The starting design is an 89-residue helical minibinder directed against acylphosphatase from Macrococcus.

Target sequence: MITEHIRVYGRVQGVGFRNATAKLASKFKVTGTVQNVDDFVEVFISGEYDEVKAFSDKVIKGPAPFSKVISYEIKEISFRDFKQFKQI

Starting binder sequence: SELASDEEFREYMEGFRQFMEELIRELERGEPKESPEEIEEVFGKVEEALKNFSEEQREEFMEVYESYKEIFEEKLEEYKKKKKKKKKR

Predicted structure:
């Protein structure tokens, strides 16, 4: 079990990014959160390594059709136990 | 391989509306984030995505799509005129 902390920058707010991310999460065995913060979207993803990496690879490509990720930051952090994947 | 569900179609159309409305607002403020070429790339992706819609869905989307493109083109021309006037000073 690992946790990734992701920040994505670009056209990522006001374009359905969070909703698309939360819907995508249902296809993976992951928990976590997605939230608008300042000018970026912050994502926490917890789960088994392969599940987290597969999900985060899709997140950084921009899961919403009109989003555009110009840059991103990914860090592995101490495991956090989320109950579900939530949009906040 | 499957055609888009009604839910998928509605979400795509709403996403397009939100994007175009924000784009138009940015032009009105004189602060566009994308170049005209980048926007044409978005339109090309929309046209490709239409292949996943039923004929009825495509007809409905095209009405919205053409309406927003017309508004965008008008606002882009207004932006270009304002930019030209500022350069003369």

The binder's Tyr12, Phe16 and Phe19 in helix 1, and Val42 and Val46 in helix 2, gather around Phe66 in a target loop. Tyr12 also meets the target's Pro65. Arg11, on a target strand, lies against the binder's Phe19 and forms salt bridges with its Glu26 and Glu34, with the like-charged Lys33 of the binder close by. The binder's Glu7 and Glu11 pair with Lys23 on a target helix.

All structures and binding effects described here are computed estimates that have not been tested by experiment. Each trial is compared with the parent sequence, the best design up to that point.

## Trial 1: position 34

Mutating Glu34 to Leu, in the binder's loop after helix 1, decreases predicted affinity. Glu34 forms a salt bridge with the target's Arg11, which leucine cannot do, and the variant has no reliable placement on the target. The lost charge pairing is a likely cause, and the starting design remains the parent sequence.

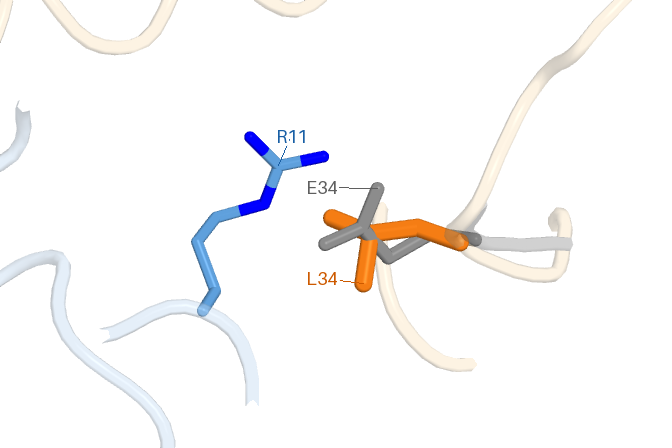
Glu34 to Leu near the target's Arg11, with the variant laid onto the earlier design's pose (old side chain gray, new one orange, target residues blue). Dashes in these pictures mark polar contacts in a single prediction; the text follows the consensus of the predictions, so the two can differ.

## Trial 2: positions 15 and 33

With Gly15 to Asn and Lys33 to Leu together, the binder comes out ahead in the prediction. In helix 1, Gly15 only grazes the target's Phe66, whereas Asn15 rests against both Val15 and Phe66 of the target. In the loop, Leu33 replaces a positive charge near the target's Arg11 with a nonpolar side chain that lies against it. The binder's Tyr12 loses contact with Pro65.

Filling a gap and relieving repulsion could both help, but this trial cannot separate them. Both mutations enter the parent sequence.

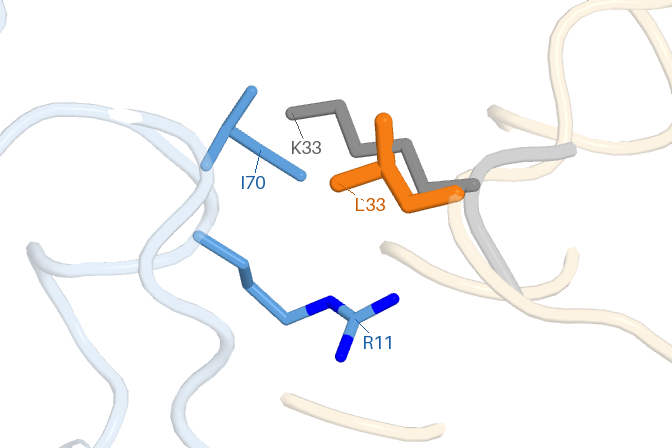
Lys33 to Leu beside the target's Arg11 and Ile70, with the old binder laid onto the new pose.

## Trial 3: positions 12 and 46

Combining Tyr12 to Phe with Val46 to Arg puts the variant behind in the prediction. Both original residues touch the target's Phe66, and the variant's binding position is uncertain. A long, charged arginine may suit this nonpolar cluster poorly, though the loss of the tyrosine hydroxyl could also matter. Neither mutation is kept.

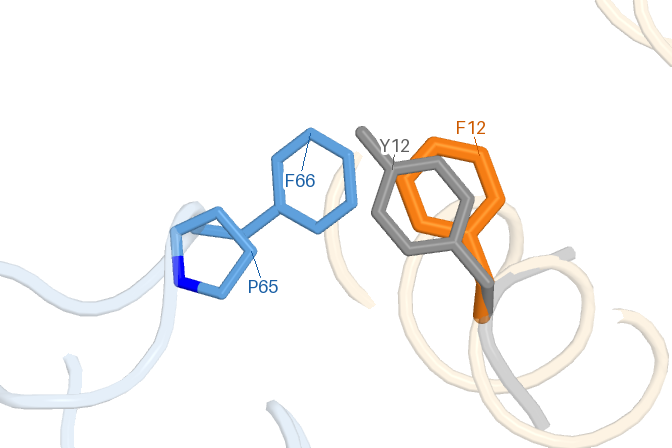
Tyr12 to Phe, shown with the target's Pro65 and Phe66.

## Trial 4: position 19

Predicted affinity decreases when the binder's Phe19 is mutated to Tyr. Phe19 contacts both Arg11 and Phe66 of the target, while the tyrosine variant cannot be placed with confidence. The ring is preserved, so the added hydroxyl may lack room or a hydrogen-bonding partner. Phe19 stays.

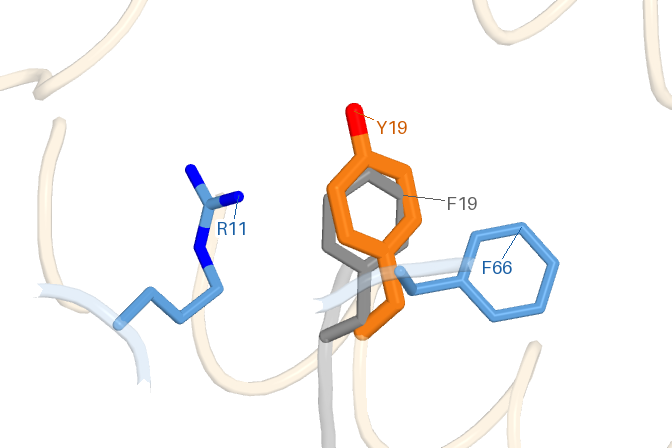
Phe19 to Tyr, with the target's Arg11 and Phe66.

## Trial 5: position 19

Phe19 to Val comes out far behind in the prediction and is discarded. The model finds no dependable arrangement for the complex. Valine is nonpolar but short and branched, and it probably cannot span the space between the target's Arg11 and Phe66 as the ring does.

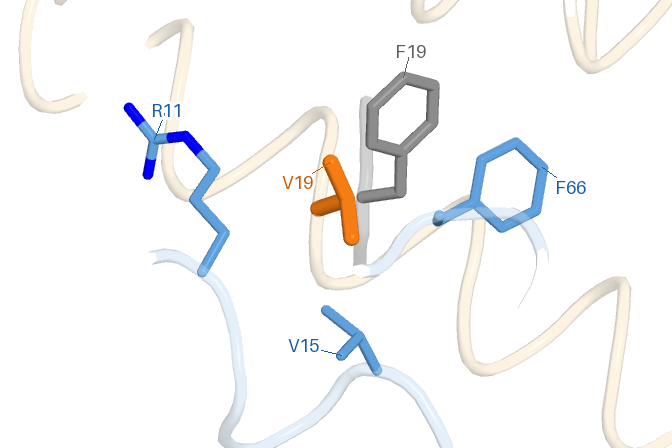
Phe19 to Val among the target's Arg11, Val15 and Phe66.

## Trial 6: position 19

The mutation Phe19 to Met sharply decreases predicted affinity, so the parent sequence is unchanged. Methionine is longer than valine, yet the binding mode is again unresolved. This suggests that contact with the target's Arg11 and Phe66 depends on a flat, rigid ring as well as on hydrophobic bulk.

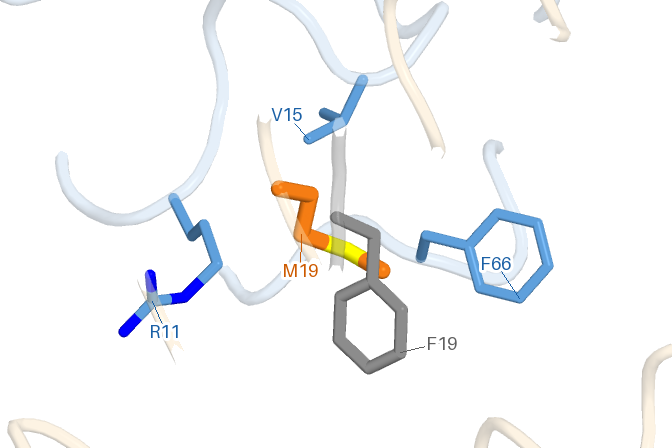
Phe19 to Met, drawn with Arg11, Val15 and Phe66 of the target.

## Trial 7: position 78

Glu78 to Lys, in the binder's helix 3, leaves predicted affinity essentially unchanged. Neither side chain makes a lasting contact with the target, which is consistent with a charge reversal here having little effect. The parent sequence retains Glu78.

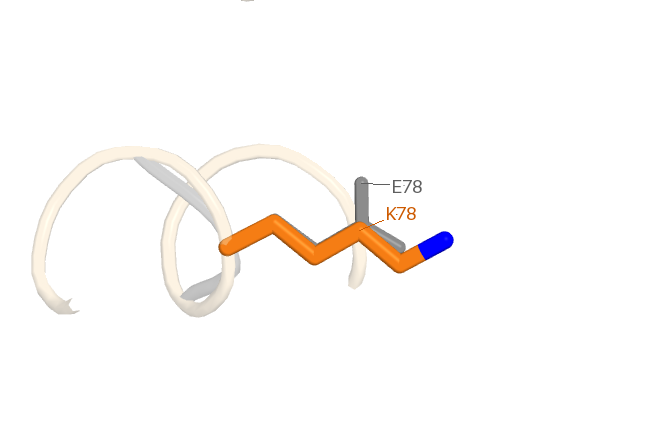
Glu78 to Lys, with the old binder laid onto the new pose and no target residue near enough to draw.

## Trial 8: position 42

Predicted affinity increases with Val42 to Ile in helix 2. Both residues sit against the target's Phe66, so the partner is the same. Isoleucine keeps valine's branched shape and adds one carbon, which plausibly fills the space beside the ring more snugly. Ile42 is carried forward.

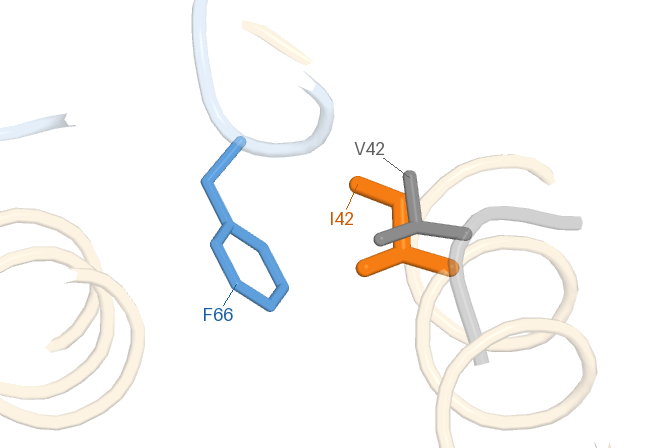
Val42 to Ile next to the target's Phe66.

## Trial 9: position 34

Glu34 to Ser comes out behind in the prediction. In the parent sequence, Glu34 pairs with the target's Arg11 and also leans on its Lys68. Ser34 offers only a hydrogen bond to Arg11, and the binder's Leu33 loses its own contact with Lys68. A short, neutral side chain appears to be an incomplete substitute for a carboxylate beside these basic residues, and Glu34 is retained.

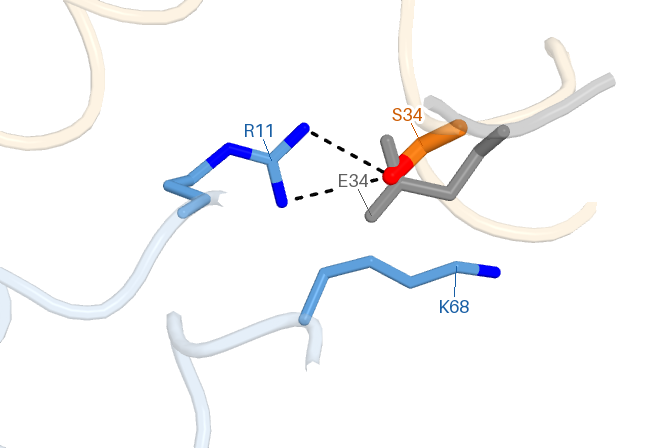
Glu34 to Ser, with the target's Arg11 and Lys68.

## Trial 10: position 19

Mutating Phe19 to Asp produces a large decrease in predicted affinity and is not adopted. Aspartate could in principle pair with the target's Arg11, but no convincing complex emerges. It removes the ring and puts a charge beside the target's nonpolar Phe66, both of which are likely to be costly.

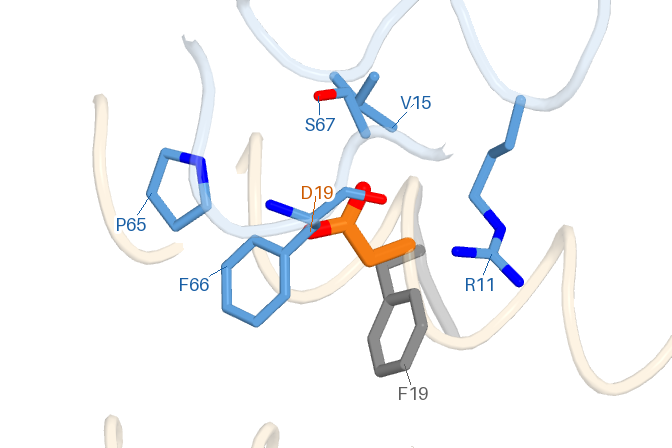
Phe19 to Asp near the target's Arg11, Val15 and Phe66, with the variant laid onto the earlier design's pose.

## Trial 11: positions 19 and 34

A variant carrying Phe19 to Ile and Glu34 to Lys falls far behind in the prediction. Its position on the target is poorly defined. Isoleucine lacks the ring that contacts the target's Arg11 and Phe66, while lysine puts a positive charge where glutamate meets Arg11 and Lys68. Either could account for the decrease, and both are dropped.

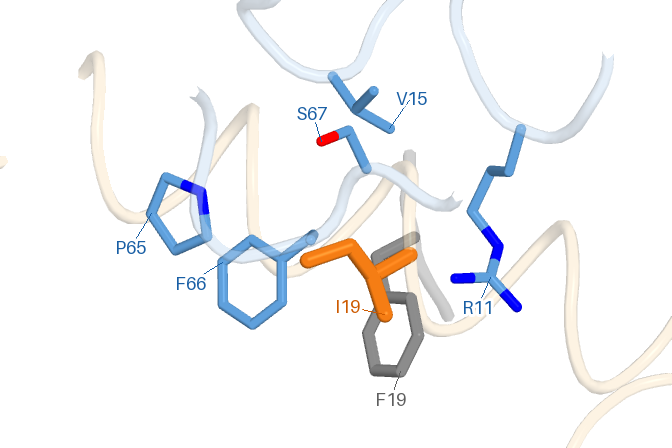
Phe19 to Ile near the target's Arg11, Val15 and Phe66, with the variant laid onto the earlier design's pose.

## Trial 12: position 26

Predicted affinity decreases steeply with Glu26 to Arg in helix 1. Glu26 forms a salt bridge with the target's Arg11, and the arginine variant has no well-supported binding mode. Attraction probably turns into repulsion at this site. The parent sequence keeps Glu26.

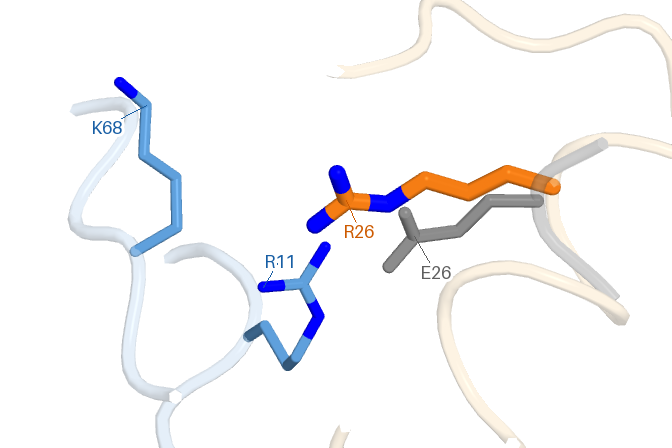
Glu26 to Arg by the target's Arg11 and Lys68, with the variant laid onto the earlier design's pose.

## Trial 13: position 12

Tyr12 to Ile leaves the binder far behind in the prediction and is set aside. Tyr12 lies against the target's Phe66, and without it the docking becomes uncertain. The decrease exceeds that of trial 3, where Phe12 preserves the ring, which hints that an aromatic side chain matters here, although that variant carries another mutation too.

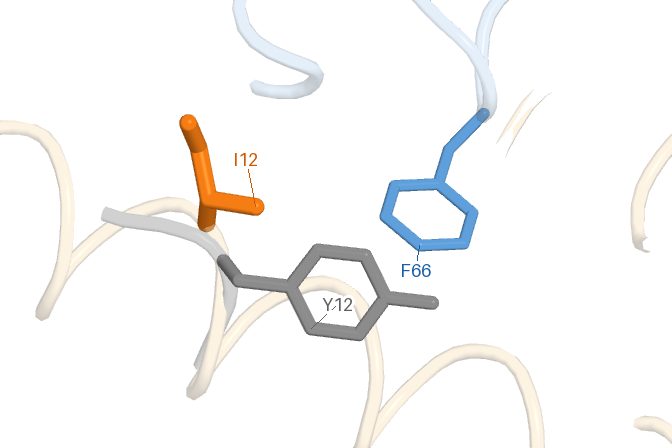
Tyr12 to Ile beside the target's Phe66.

## Trial 14: position 15

Reverting the binder's Asn15 to Gly decreases predicted affinity. Its contact with the target's Val15 disappears and that with Phe66 becomes marginal, while Tyr12 regains Pro65. This isolates one mutation from trial 2 and indicates that Asn15 contributes in its own right, perhaps by filling a gap and by supporting the helix better than glycine. Asn15 remains.

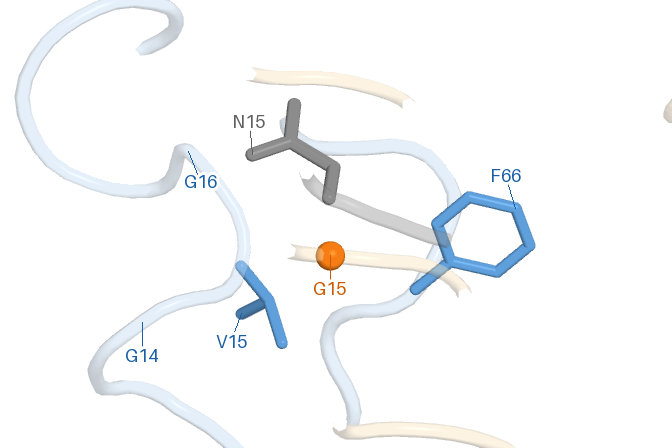
Asn15 to Gly, with the target's Gly14, Val15, Gly16 and Phe66.

## Trial 15: position 50

With Leu50 to Met in helix 2, the binder comes out behind in the prediction. Neither residue touches the target consistently, so the contacts do not explain the result. An effect on the binder's own packing is possible. Leu50 is kept.

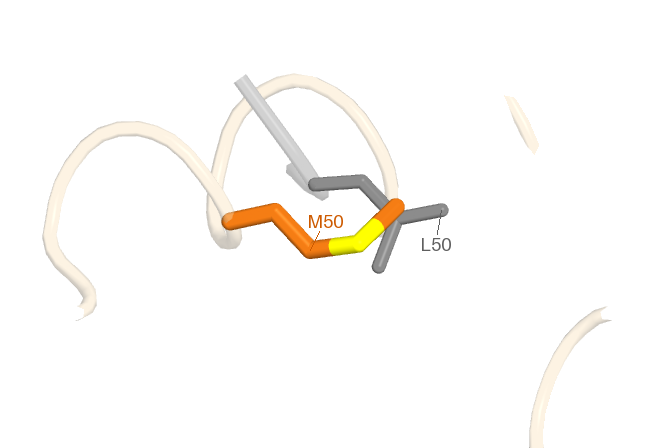
Leu50 to Met, with no target residue within drawing range.

## Trial 16: position 46

Val46 to Phe greatly decreases predicted affinity and is rejected. Val46 contacts the target's Phe66 from helix 2, and the variant does not settle reliably on the target. The space may be too tight for a large side chain, a reading that also fits the arginine in trial 3.

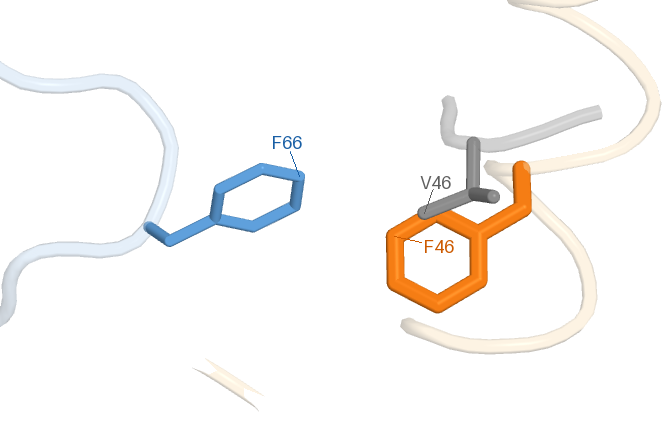
Val46 to Phe alongside the target's Phe66.

## Trial 17: position 22

Glu22 to Gln, in helix 1, comes out far ahead in the prediction. Glu22 hardly reaches the target's Arg11, whereas Gln22 lies against it and forms a hydrogen bond to the backbone of the target's Gln13. The two side chains are similar in size, but the amide can donate a hydrogen bond and a charged carboxylate cannot. That ability, and the lower cost of burying a neutral group, may explain the increase. Gln22 joins the parent sequence.

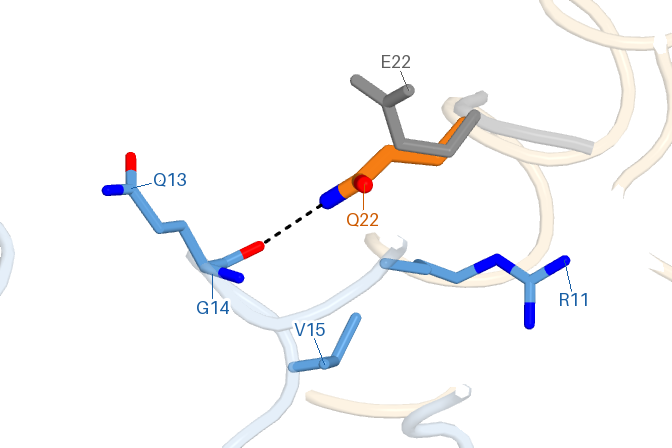
Glu22 to Gln, with the target's Arg11, Gln13, Gly14 and Val15.

## Trial 18: position 52

Asn52 to Lys, in helix 2, finishes about level in the prediction. Neither residue has a persistent target contact. Elsewhere, the binder's Tyr12 regains Pro65, and hydrogen bonds appear from its Gln22 to Arg11 and from its Leu33 backbone to Lys68. The binder's Gln18 loses its packing with the target's Gly14, as does Leu33 with Lys68. These shifts bring no clear net benefit, and Asn52 stays.

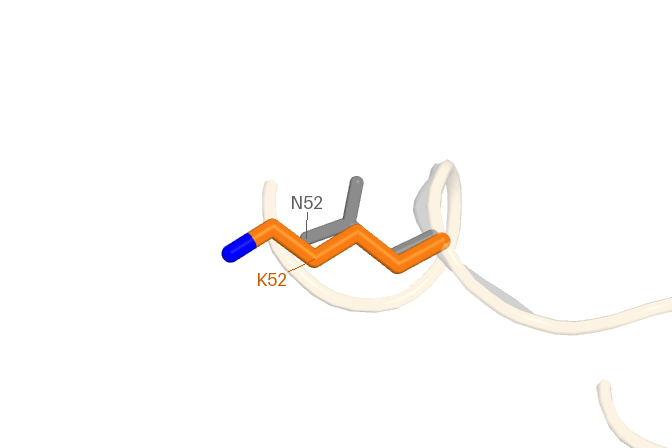
Asn52 to Lys, with no target residue close enough to show.

## Trial 19: positions 34 and 89

Predicted affinity decreases when Glu34 to Ser is paired with Arg89 to Gln. Position 89, at the binder's C-terminus, has no regular target contact in either form. Ser34 again trades the Arg11 salt bridge and Lys68 contact for a hydrogen bond to Arg11. The binder's Glu38 gains a salt bridge with Lys68, but its Leu33 and Gln18 lose contact with the target's Lys68 and Gly14, respectively. Trial 9 points to Ser34 as the likelier cause, and neither mutation is retained.

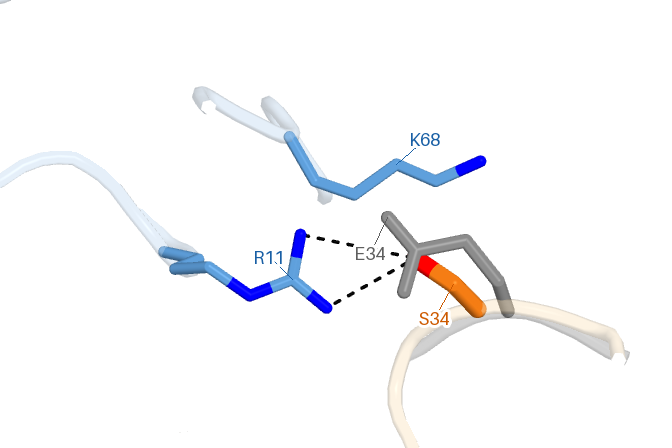
Glu34 to Ser, shown against the target's Arg11 and Lys68.

## The final design

The best design is the variant from trial 17, which carries Gly15 to Asn, Glu22 to Gln, Lys33 to Leu and Val42 to Ile. It comes out far ahead of the starting design in the prediction, and its interface is modeled with confidence.

Final binder sequence: SELASDEEFREYMENFRQFMEQLIRELERGEPLESPEEIEEIFGKVEEALKNFSEEQREEFMEVYESYKEIFEEKLEEYKKKKKKKKKR

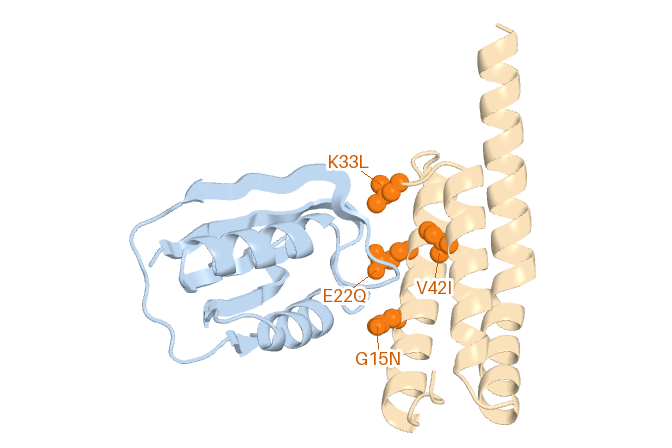
The whole final complex, with the target pale blue, the binder pale orange and side chains that differ from the start as orange spheres.

## What the predictions favor

Around the target's Phe66, the predictions favor a closely fitted, largely nonpolar cluster. The binder supplies aromatic rings at positions 12, 16 and 19, isoleucine at 42 and the compact valine at 46. Phe19, which also contacts Arg11, comes out ahead of every replacement tried. At the edge, Asn15 is preferred to glycine and reaches the target's Val15.

Around the target's Arg11, they favor glutamates at binder positions 26 and 34 for salt bridges, and a neutral glutamine at 22 that hydrogen-bonds to the Gln13 backbone. Leu33 covers the target's Gly10, Arg11, Lys68 and Ile70, though its separate contribution is untested. Also unvaried are the binder's Gln18, against the target's Gly14, and its Glu11, which engages the target's Asn19 and Lys23.

The predictions weigh against removing the ring at binder position 12 or 19, adding a hydroxyl at 19, placing a bulky side chain at 46, and neutralizing Glu34 or introducing positive charge near the target's Arg11. The mutations tried away from the interface offer no predicted gain.